Engineer: The target is glutathione transferase from Ditylenchus.

Target sequence: MRARTGLAGKDDWEQAKVDEFADFHKDVQSKFHDFIFPADMAKSPEMASGAMKVAEEMFPYYERQLNTSADSGLLFPSITWADFAVADFFETIQQAYPIMWAGFPKLEEYRNKVHSLPQLSGYLHQRKVTPN

Starting nanobody: DVQLQASGGGSVQAGGSLRLSCVASQNIPDDAILGWYRQVPGSQRERVALIHYVQIVYAGSVEGRFTISRDNAKNSIYLQMNNLKPEDSAVYYCRARASRVYWGQGTQVTVSS

Folding the sequences together gives this model.
């Protein structure tokens, strides 16, 4: 039985892997929360250095996931909602801490790739609430 | 194509100062992320300092002692290193990230106790 959205993963195995990765992604979002949501503080050197330390701890896991699916250039062999959620979060990082990408050029490239996909505009129009 | 030339390394006793310079062969875009990295033999290259517009990031081990700056008129970035410690000994590389990533050749800093 397939997921109705078509973005949950192509089969039960991939859907389970996407769900596991989503737990990691929520952990990353949680660690960045205090660096992003007082937006007036996102520019201070102390906040930028702190955000960079979190990225150095957590972002290598995104890179490892992309390496396991290098043929697609996505987080999984199929395009999934995880690609859009992660790329949207990375856009939030870009707006607050563009300096971040100096250490993560593959993640910057990935963000740009996902944002150019035609499926993204459909996903954004259908979502009601997304984690950032 | 951008070429970066790093200079200003040398030998100094602990507590001393050095200023590293990095000159680009052509204009660096204003939105480029510029920085300094360092490497001790046998280790991975590590971030020392980055600058992008008003945002500056330092490694914790150098915060308060090192200052990164840029001079757009001279196509240059600098690293002022004060209160140097033996653990700061490394080859220092400048880096510019714009549409591509460019590295300098590196300049040796040696701090003796």
């Amino acid at each position: 039985m397939r997921a109705r959205t078509g973005l949950a993963g192509k089969d039960d195995w991939e859907q389970a892997k996407v769900d596991e990765f989503a737990d990691f992604h929520k952990d990353v979002q949680s660690k960045f929360h205090d660096f992003i949501f007082p937006a007036d503080m996102a520019k201070s050197p102390e906040m930028a250095s702190g955000a960079m330390k979190v990225a150095e701890e957590m972002f290598p896991y995104y890179e490892r996931q992309l390496n396991t699916s290098a043929d697609s250039g996505l987080l999984f062999p199929s395009i999934t909602w995880a690609d859009f959620a992660v790329a949207d979060f990375f856009e939030t990082i870009q707006q607050a801490y563009p300096i971040m990408w100096a250490g993560f050029p593959k993640l910057e490239e990935y963000r740009n790739k996902v944002h150019s996909l035609p499926q993204l505009s459909g996903y954004l129009h259908q979502r009601k609430v997304t984690p950032n | 194509d951008v070429q970066l030339q790093a200079s200003g390394g040398g030998s100094v006793q602990a507590g001393g100062s050095l200023r590293l310079s990095c000159v680009a062969s052509q204009n660096i875009p204003d939105d480029a992320i510029l920085g300094w990295y360092r490497q001790v033999p046998g280790s991975q290259r590590e971030r020392v300092a980055l600058i992008h517009y008003v945002q500056i990031v330092y490694a914790g081990s150098v915060e308060g002692r090192f200052t990164i700056s840029r001079d757009n008129a001279k196509n240059s970035i600098y690293l002022q290193m004060n209160n140097l410690k033996p653990e700061d000994s490394a080859v220092y590389y400048c880096r510019a990230r714009a549409s591509r990533v460019y590295w300098g050749q590196g300049t040796q800093v040696t701090v003796s106790s």

Analyst: All structures and outcomes here are computed predictions, and none is a measurement.

Engineer: Numbering sequentially along each chain, the first step is L50I in the binder's CDR2. What does it do?

Analyst: The starting design has no reliable pose, so L50 has no contacts to cite. The variant ranks lower. Isoleucine moves the side chain's branch closer to the backbone, but the pose remains uncertain, and the contacts cannot explain the drop.

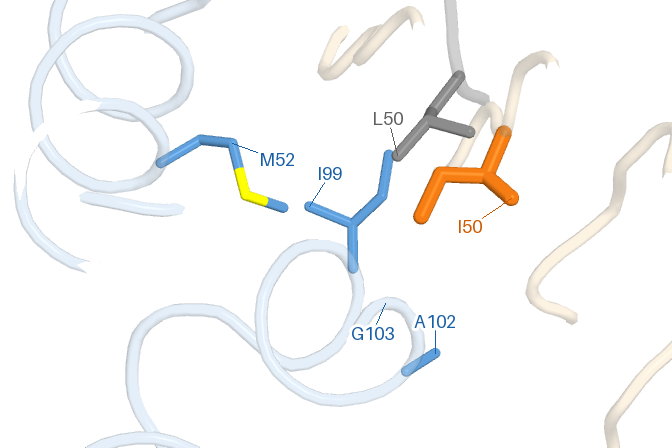
Binder replacement L50I near target M52, I99, A102 and G103, with the old side chain gray, the new one orange and target residues blue. Throughout, dashed lines are the polar contacts of just the one model drawn; the text follows the consensus of the predictions, so the two can differ.

Engineer: What about Q55V, at another CDR2 residue with no established partner?

Analyst: It scores below the starting design. Valine gives up an amide that can form hydrogen bonds, though with neither design reliably placed, I cannot point to a lost bond.

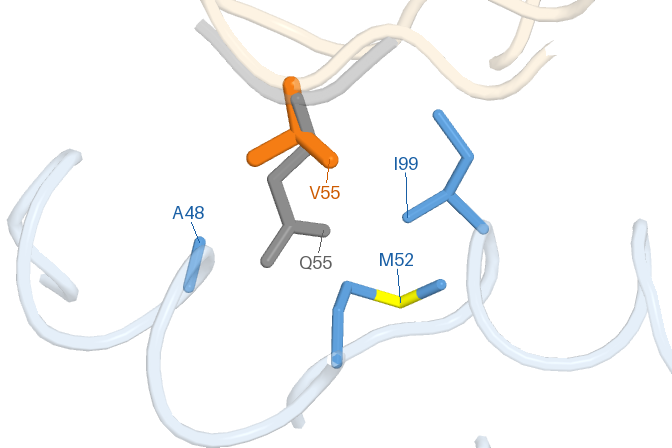
Q55V near target A48, M52 and I99, with the old binder laid onto the new pose.

Engineer: Next come L50V, I51V and Y58Q together, all in CDR2 and all without known contacts.

Analyst: That combination ranks lower than the start. Each side chain shrinks, and position 58 loses its aromatic ring. The binder still finds no convincing placement, so the cause is unclear.

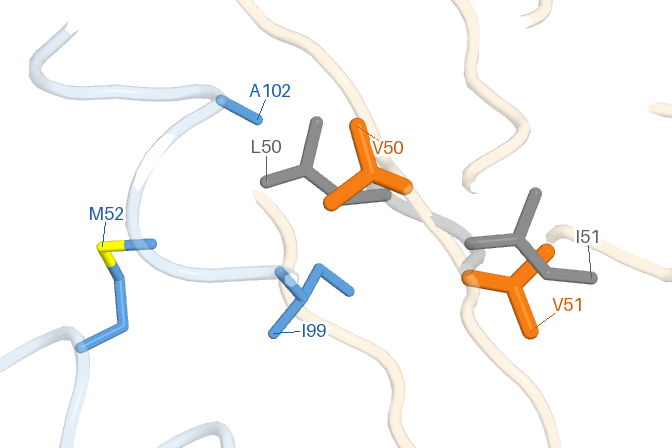
L50V and I51V with target M52, I99 and A102.

Engineer: And Q55E and I56V in CDR2, with R97L in CDR3?

Analyst: Again the old residues have no dependable contacts, and the variant scores below the start. It adds a negative charge and removes a positive one, but there is no trustworthy interface against which to judge that. The starting design stays.

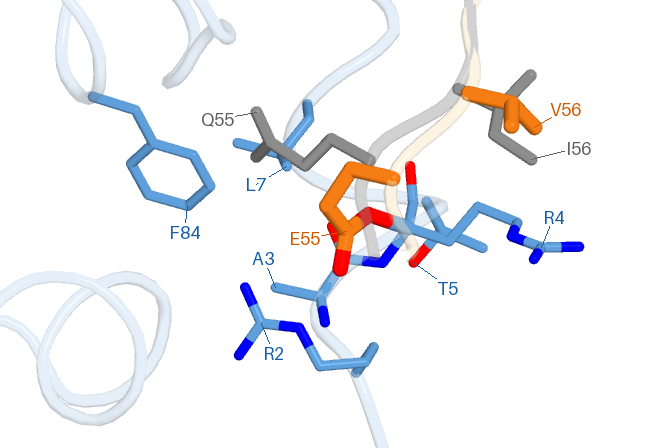
Q55E and I56V near target R2, A3, R4, T5, L7 and F84, with the old binder laid onto the new pose.

Engineer: Suppose the start takes I33P in CDR1, I56M in CDR2 and R97Y in CDR3, none of which has an assigned partner.

Analyst: The result ranks lower. Proline restricts the backbone and tyrosine removes a charge, but the pose is still unresolved and no single replacement can be blamed.

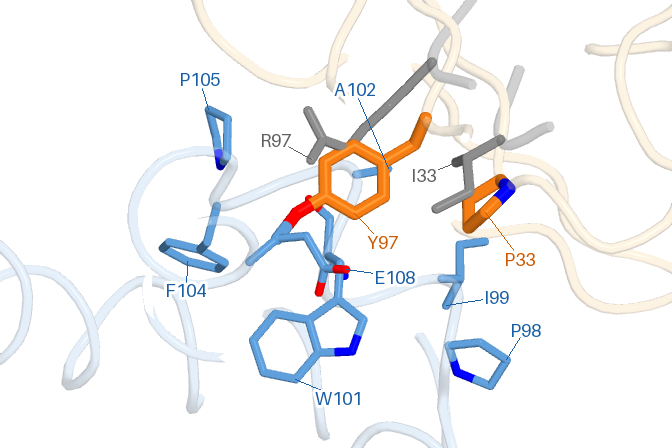
R97Y and I33P with target P98, I99, W101, A102, P105 and E108.

Engineer: What happens with R97K alone, at that same unplaced CDR3 arginine?

Analyst: It scores far above the start and becomes the best design so far. A confident pose appears, in which binder K97 rests against target A102 and forms a salt bridge with target E108, both in helices. Lysine keeps the positive charge with a smaller tip, which may fit this spot more easily than arginine's broad, flat end.

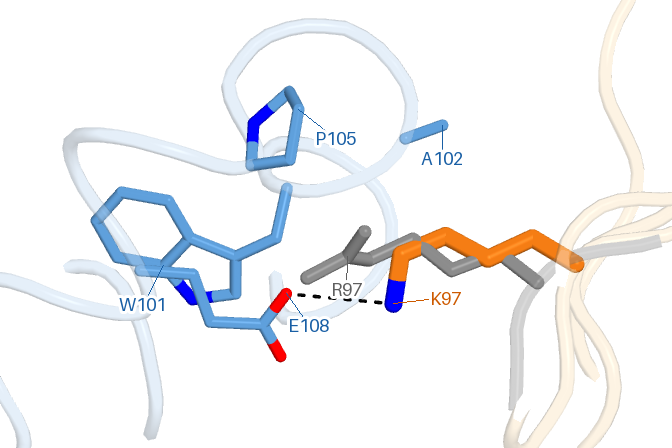
R97K with target W101, A102, P105 and E108.

Engineer: Building on K97, the next step combines I33F in CDR1 with I51A and V57E in CDR2. What do the old residues touch?

Analyst: Binder I33 lies against target I99 and A102, I51 grazes target I99, and V57 nestles among target A48, S49, M52 and I99. The variant ranks far lower and loses its reliable pose. A charged glutamate in that largely nonpolar patch is a plausible cause, although the bulkier phenylalanine or smaller alanine could also contribute.

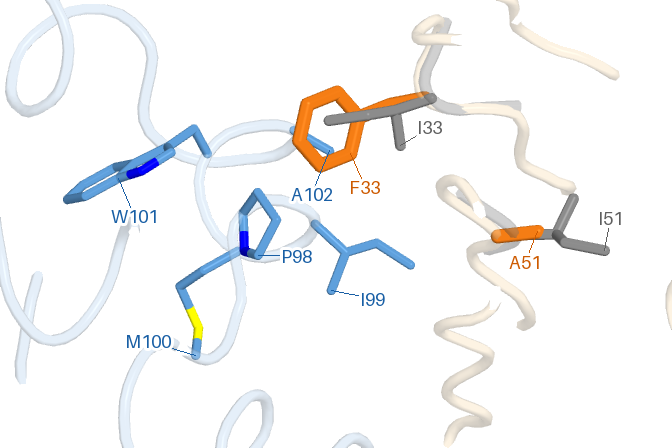
I33F and I51A near target P98, I99, W101 and A102, with the variant laid onto the earlier design's pose.

Engineer: How about D31G in CDR1, with H52L and Y53K in CDR2?

Analyst: Of these, only binder H52 has steady contacts, with target P98 and I99. The new design scores far above the best design so far, and all three replacements carry forward. L52 touches the same pair, while G31 and K53 make no lasting contact. Elsewhere, binder I33 now reaches target W101, and binder K97 reaches target P105. Leucine may suit the nonpolar proline and isoleucine better than polar histidine does, but the other replacements could help by reshaping the loops.

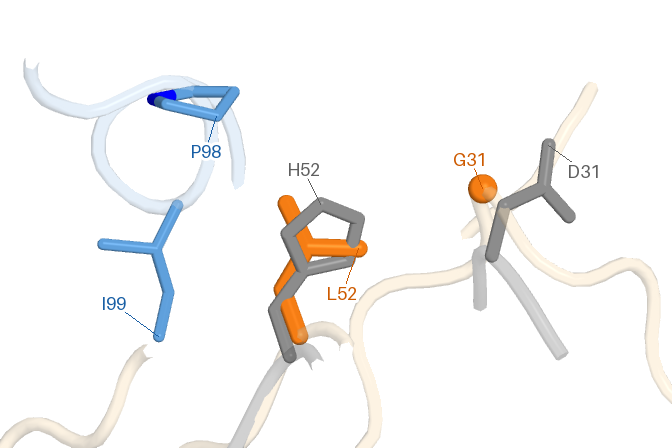
H52L and D31G with target P98 and I99.

Engineer: Then take L52F, I56V and Y58F, all in CDR2.

Analyst: Binder L52 sits on target P98 and I99, and binder I56 and Y58 both lean on target P45. Y58 also has a backbone hydrogen bond with target S49. This variant falls far below the best design so far, with no dependable pose left. The ring at 52 may be too bulky, or trimming 56 and removing the hydroxyl at 58 may unsettle the loop. This step cannot separate those effects.

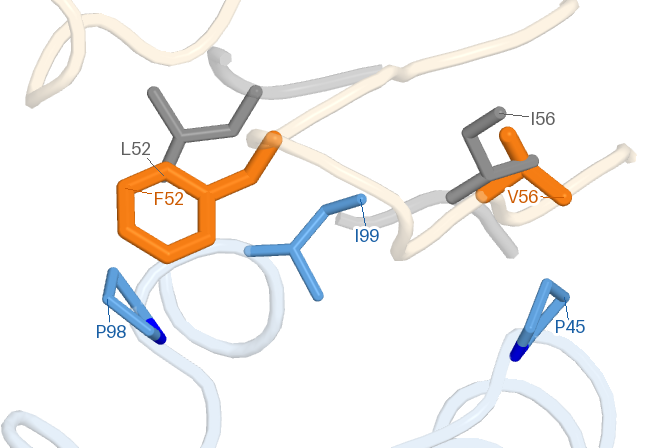
I56V and L52F with target P45, P98 and I99.

Engineer: What does I28L do by itself in CDR1?

Analyst: Binder I28 has no persistent contact with the target. The variant ranks about level, so the best design so far is kept. Leucine makes no steady contact either, and a swap between similar side chains outside the interface probably matters little.

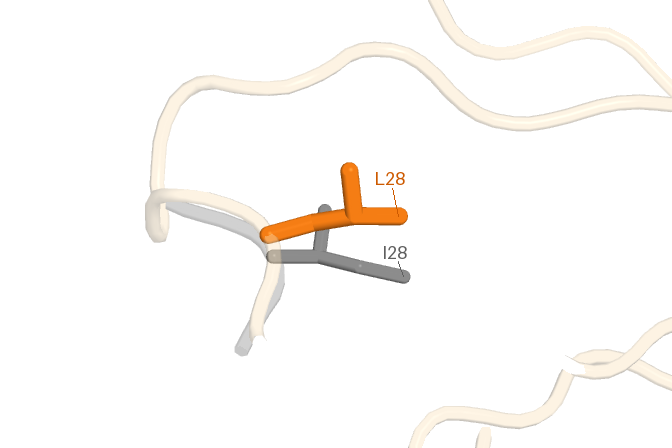
I28L, with no target residue close enough to be drawn.

Engineer: Now I28L comes with V54D in CDR2 and V101I in CDR3.

Analyst: None of the old residues touches the target consistently. This design ranks higher, and it becomes the best design so far with all three replacements. Binder D54 brushes K43 in a target loop, and binder I101 just reaches target P105. Aspartate may benefit from the nearby positive charge, and isoleucine adds a little nonpolar reach. Since I28L alone changes little, these two are the likelier contributors, though neither is isolated.

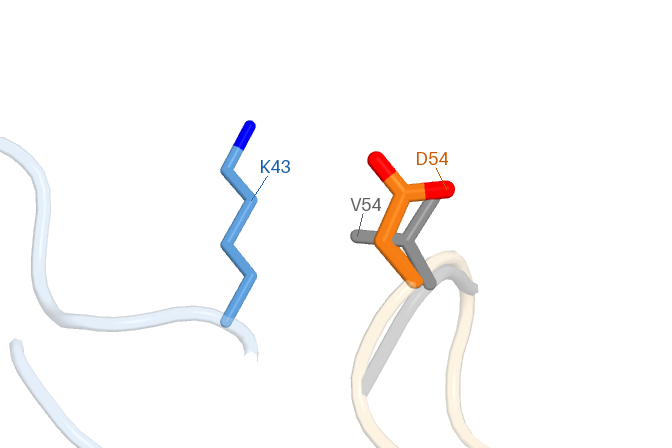
V54D with target K43.

Engineer: What if L52H, D54V and K97R restore the original residues at those positions?

Analyst: Going in, binder L52 covers target P98 and I99, and D54 skims target K43. Binder K97 lies along target W101 and P105 while pairing with E108. The variant scores far below the best design so far.

H52 keeps the same partners, but V54 loses K43. R97 retains the salt bridge, now touching A102 and hydrogen bonding to the backbone of W101, without lysine's packing against W101 and P105. Binder Y58 also loses target P45. The salt bridge is evidently not enough, and the fit around it may matter, though the three reversals share the result.

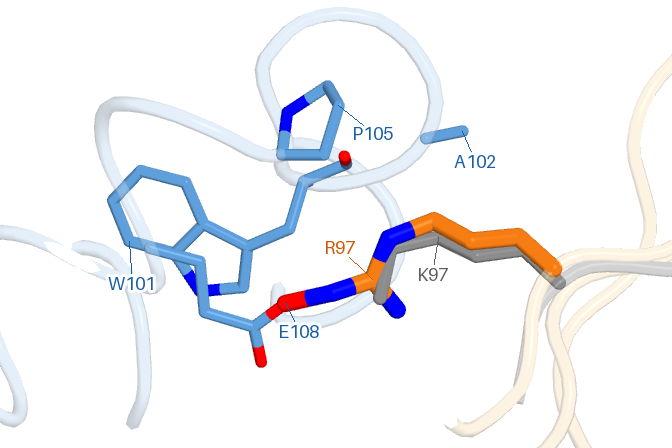
K97R with target W101, A102, P105 and E108.

Engineer: Next is V57T on its own, in CDR2.

Analyst: Binder V57 fits among target A48, S49, M52 and I99. With threonine, the design ranks lower. The new residue keeps those neighbors, but binder Y58 slips off target P45. Threonine has nearly valine's shape with a hydroxyl in place of a methyl, so this patch probably prefers a fully nonpolar side chain.

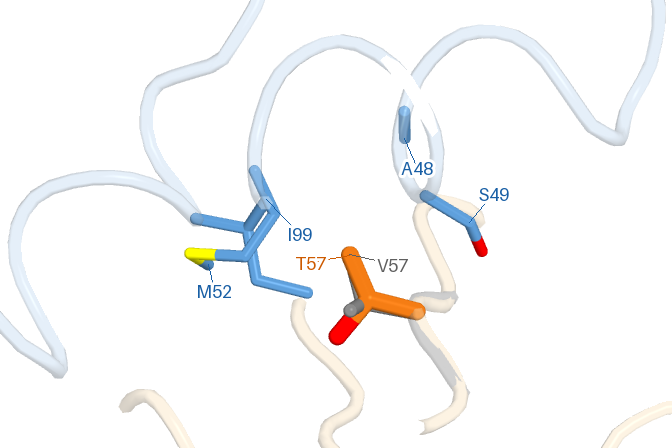
V57T with target A48, S49, M52 and I99.

Engineer: And V57I, replacing the same valine among the same target residues?

Analyst: That scores below the valine design too. Isoleucine keeps the local contacts, and binder I101 settles more firmly on target P105. However, binder Q55 loses its packing against target Y97 and its hydrogen bond to the backbone of target I99, while binder Y58 loses P45. The extra carbon seems to push CDR2 out of position, suggesting that size matters here as well as polarity.

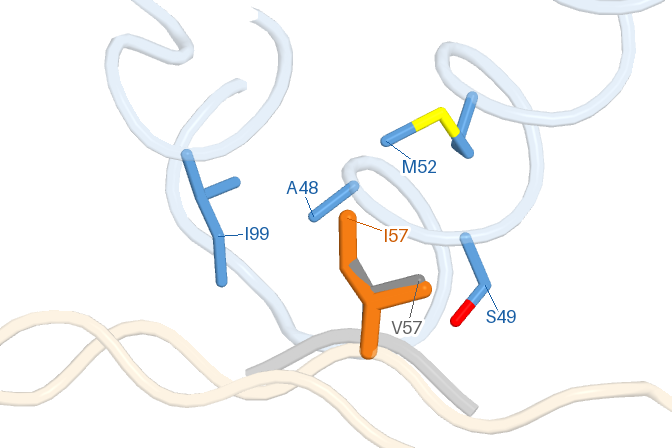
V57I with target A48, S49, M52 and I99.

Engineer: How does V57L fare alongside L50A in CDR2 and R95E in CDR3?

Analyst: Besides the valine's patch, this involves binder L50, which presses against target I99 and A102, and binder R95, which hydrogen bonds to the backbone of A102. The variant ranks far lower.

A50 only grazes its partners, L57 keeps M52 and I99 but loses A48 and S49, and E95 has no steady contact. Binder Y58 also loses target P45 and S49, and binder K97 comes off target W101. Alanine probably leaves a gap, leucine may fit poorly, and glutamate cannot donate arginine's hydrogen bond. Any of these could loosen the interface.

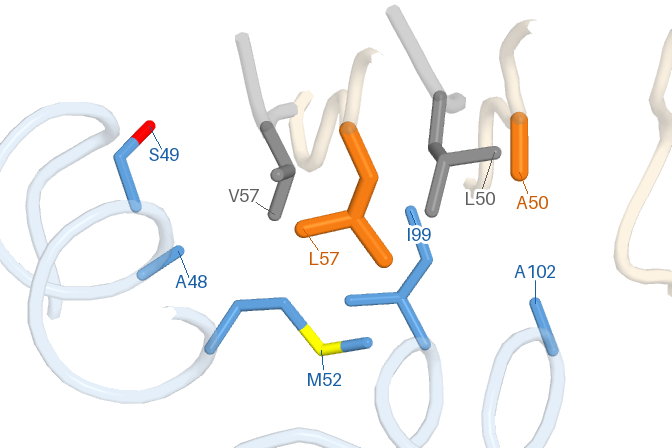
V57L and L50A with target A48, S49, M52, I99 and A102.

Engineer: What about L28I in CDR1, with L52H and D54E in CDR2?

Analyst: Binder L28 has no stable partner, L52 rests on target P98 and I99, and D54 lightly touches target K43. The combination scores below the best design so far. I28 stays out of contact, H52 keeps the same neighbors, and E54 loses K43 despite retaining the charge. Histidine again looks less suited to this nonpolar surface, but the longer acid may also cost something.

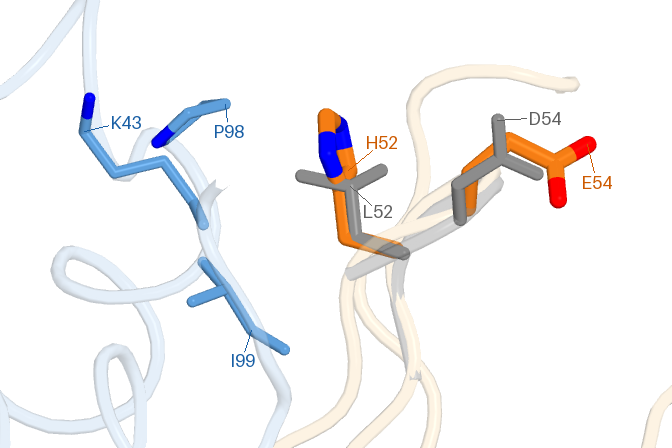
L52H and D54E with target K43, P98 and I99.

Engineer: Consider L52M and Q55E in CDR2, with K97E in CDR3.

Analyst: Binder L52 contacts target P98 and I99. Binder Q55 lies against target Y97 and I99 and hydrogen bonds to the backbones of A96 and I99. Binder K97 runs along target W101 and P105 and pairs with E108. The variant ranks far lower, and its placement becomes uncertain.

Glutamate at 97 would face a like charge on E108, and glutamate at 55 lacks the amide that can donate to backbone carbonyls. Both are plausible causes, and methionine's own effect is unknown.

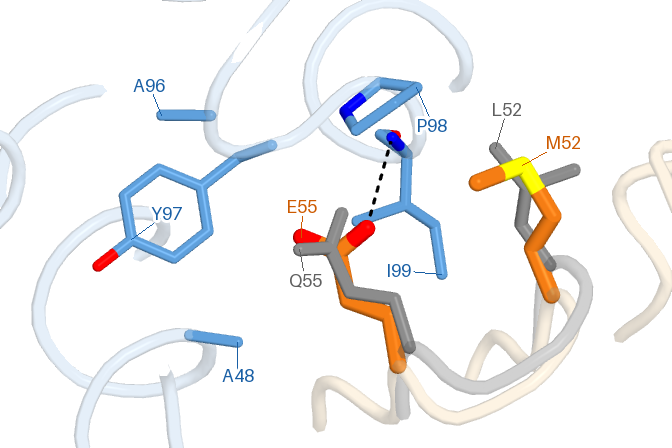
Q55E and L52M with target A48, A96, Y97, P98 and I99.

Engineer: Which design ranks highest overall?

Analyst: The one carrying I28L, D31G, H52L, Y53K, V54D, R97K and V101I. It scores far above the start and has a confidently predicted interface.

Final sequence: DVQLQASGGGSVQAGGSLRLSCVASQNLPDGAILGWYRQVPGSQRERVALILKDQIVYAGSVEGRFTISRDNAKNSIYLQMNNLKPEDSAVYYCRAKASRIYWGQGTQVTVSS

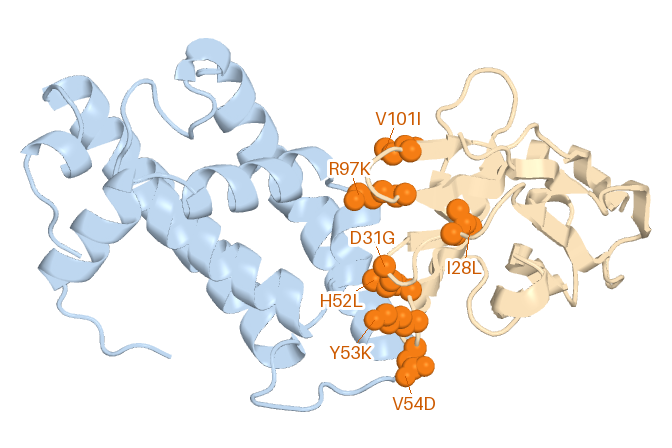
The whole final complex, with the target pale blue, the binder pale orange and the side chains that differ from the start as orange spheres.

Engineer: What does this target want from a binder?

Analyst: The predictions favor nonpolar side chains of moderate size around the target's helical P98, I99, W101 and A102, supplied by binder I33, L50 and L52. Binder position 57 is best served by valine, which fits among target A48, S49, M52 and I99, with binder Y58 beside it on target P45.

Around that core, they favor hydrogen bond donors facing the target's backbone, with binder Q55 at A96 and I99 and binder R95 at A102. Lysine at binder 97 combines packing on target W101 and P105 with a salt bridge to E108, and R97K is the only replacement that helps on its own. Binder framework R47 touches target M52 and pairs with E56. Framework E63 sits near the like charge of target E46, a possible liability that no step tests.

The predictions argue against a larger or more polar residue at binder 57. Less certainly, since these come in combinations, they disfavor acids at binder 55, 95 and 97, aromatic rings at 33 and 52, and a smaller side chain at 50.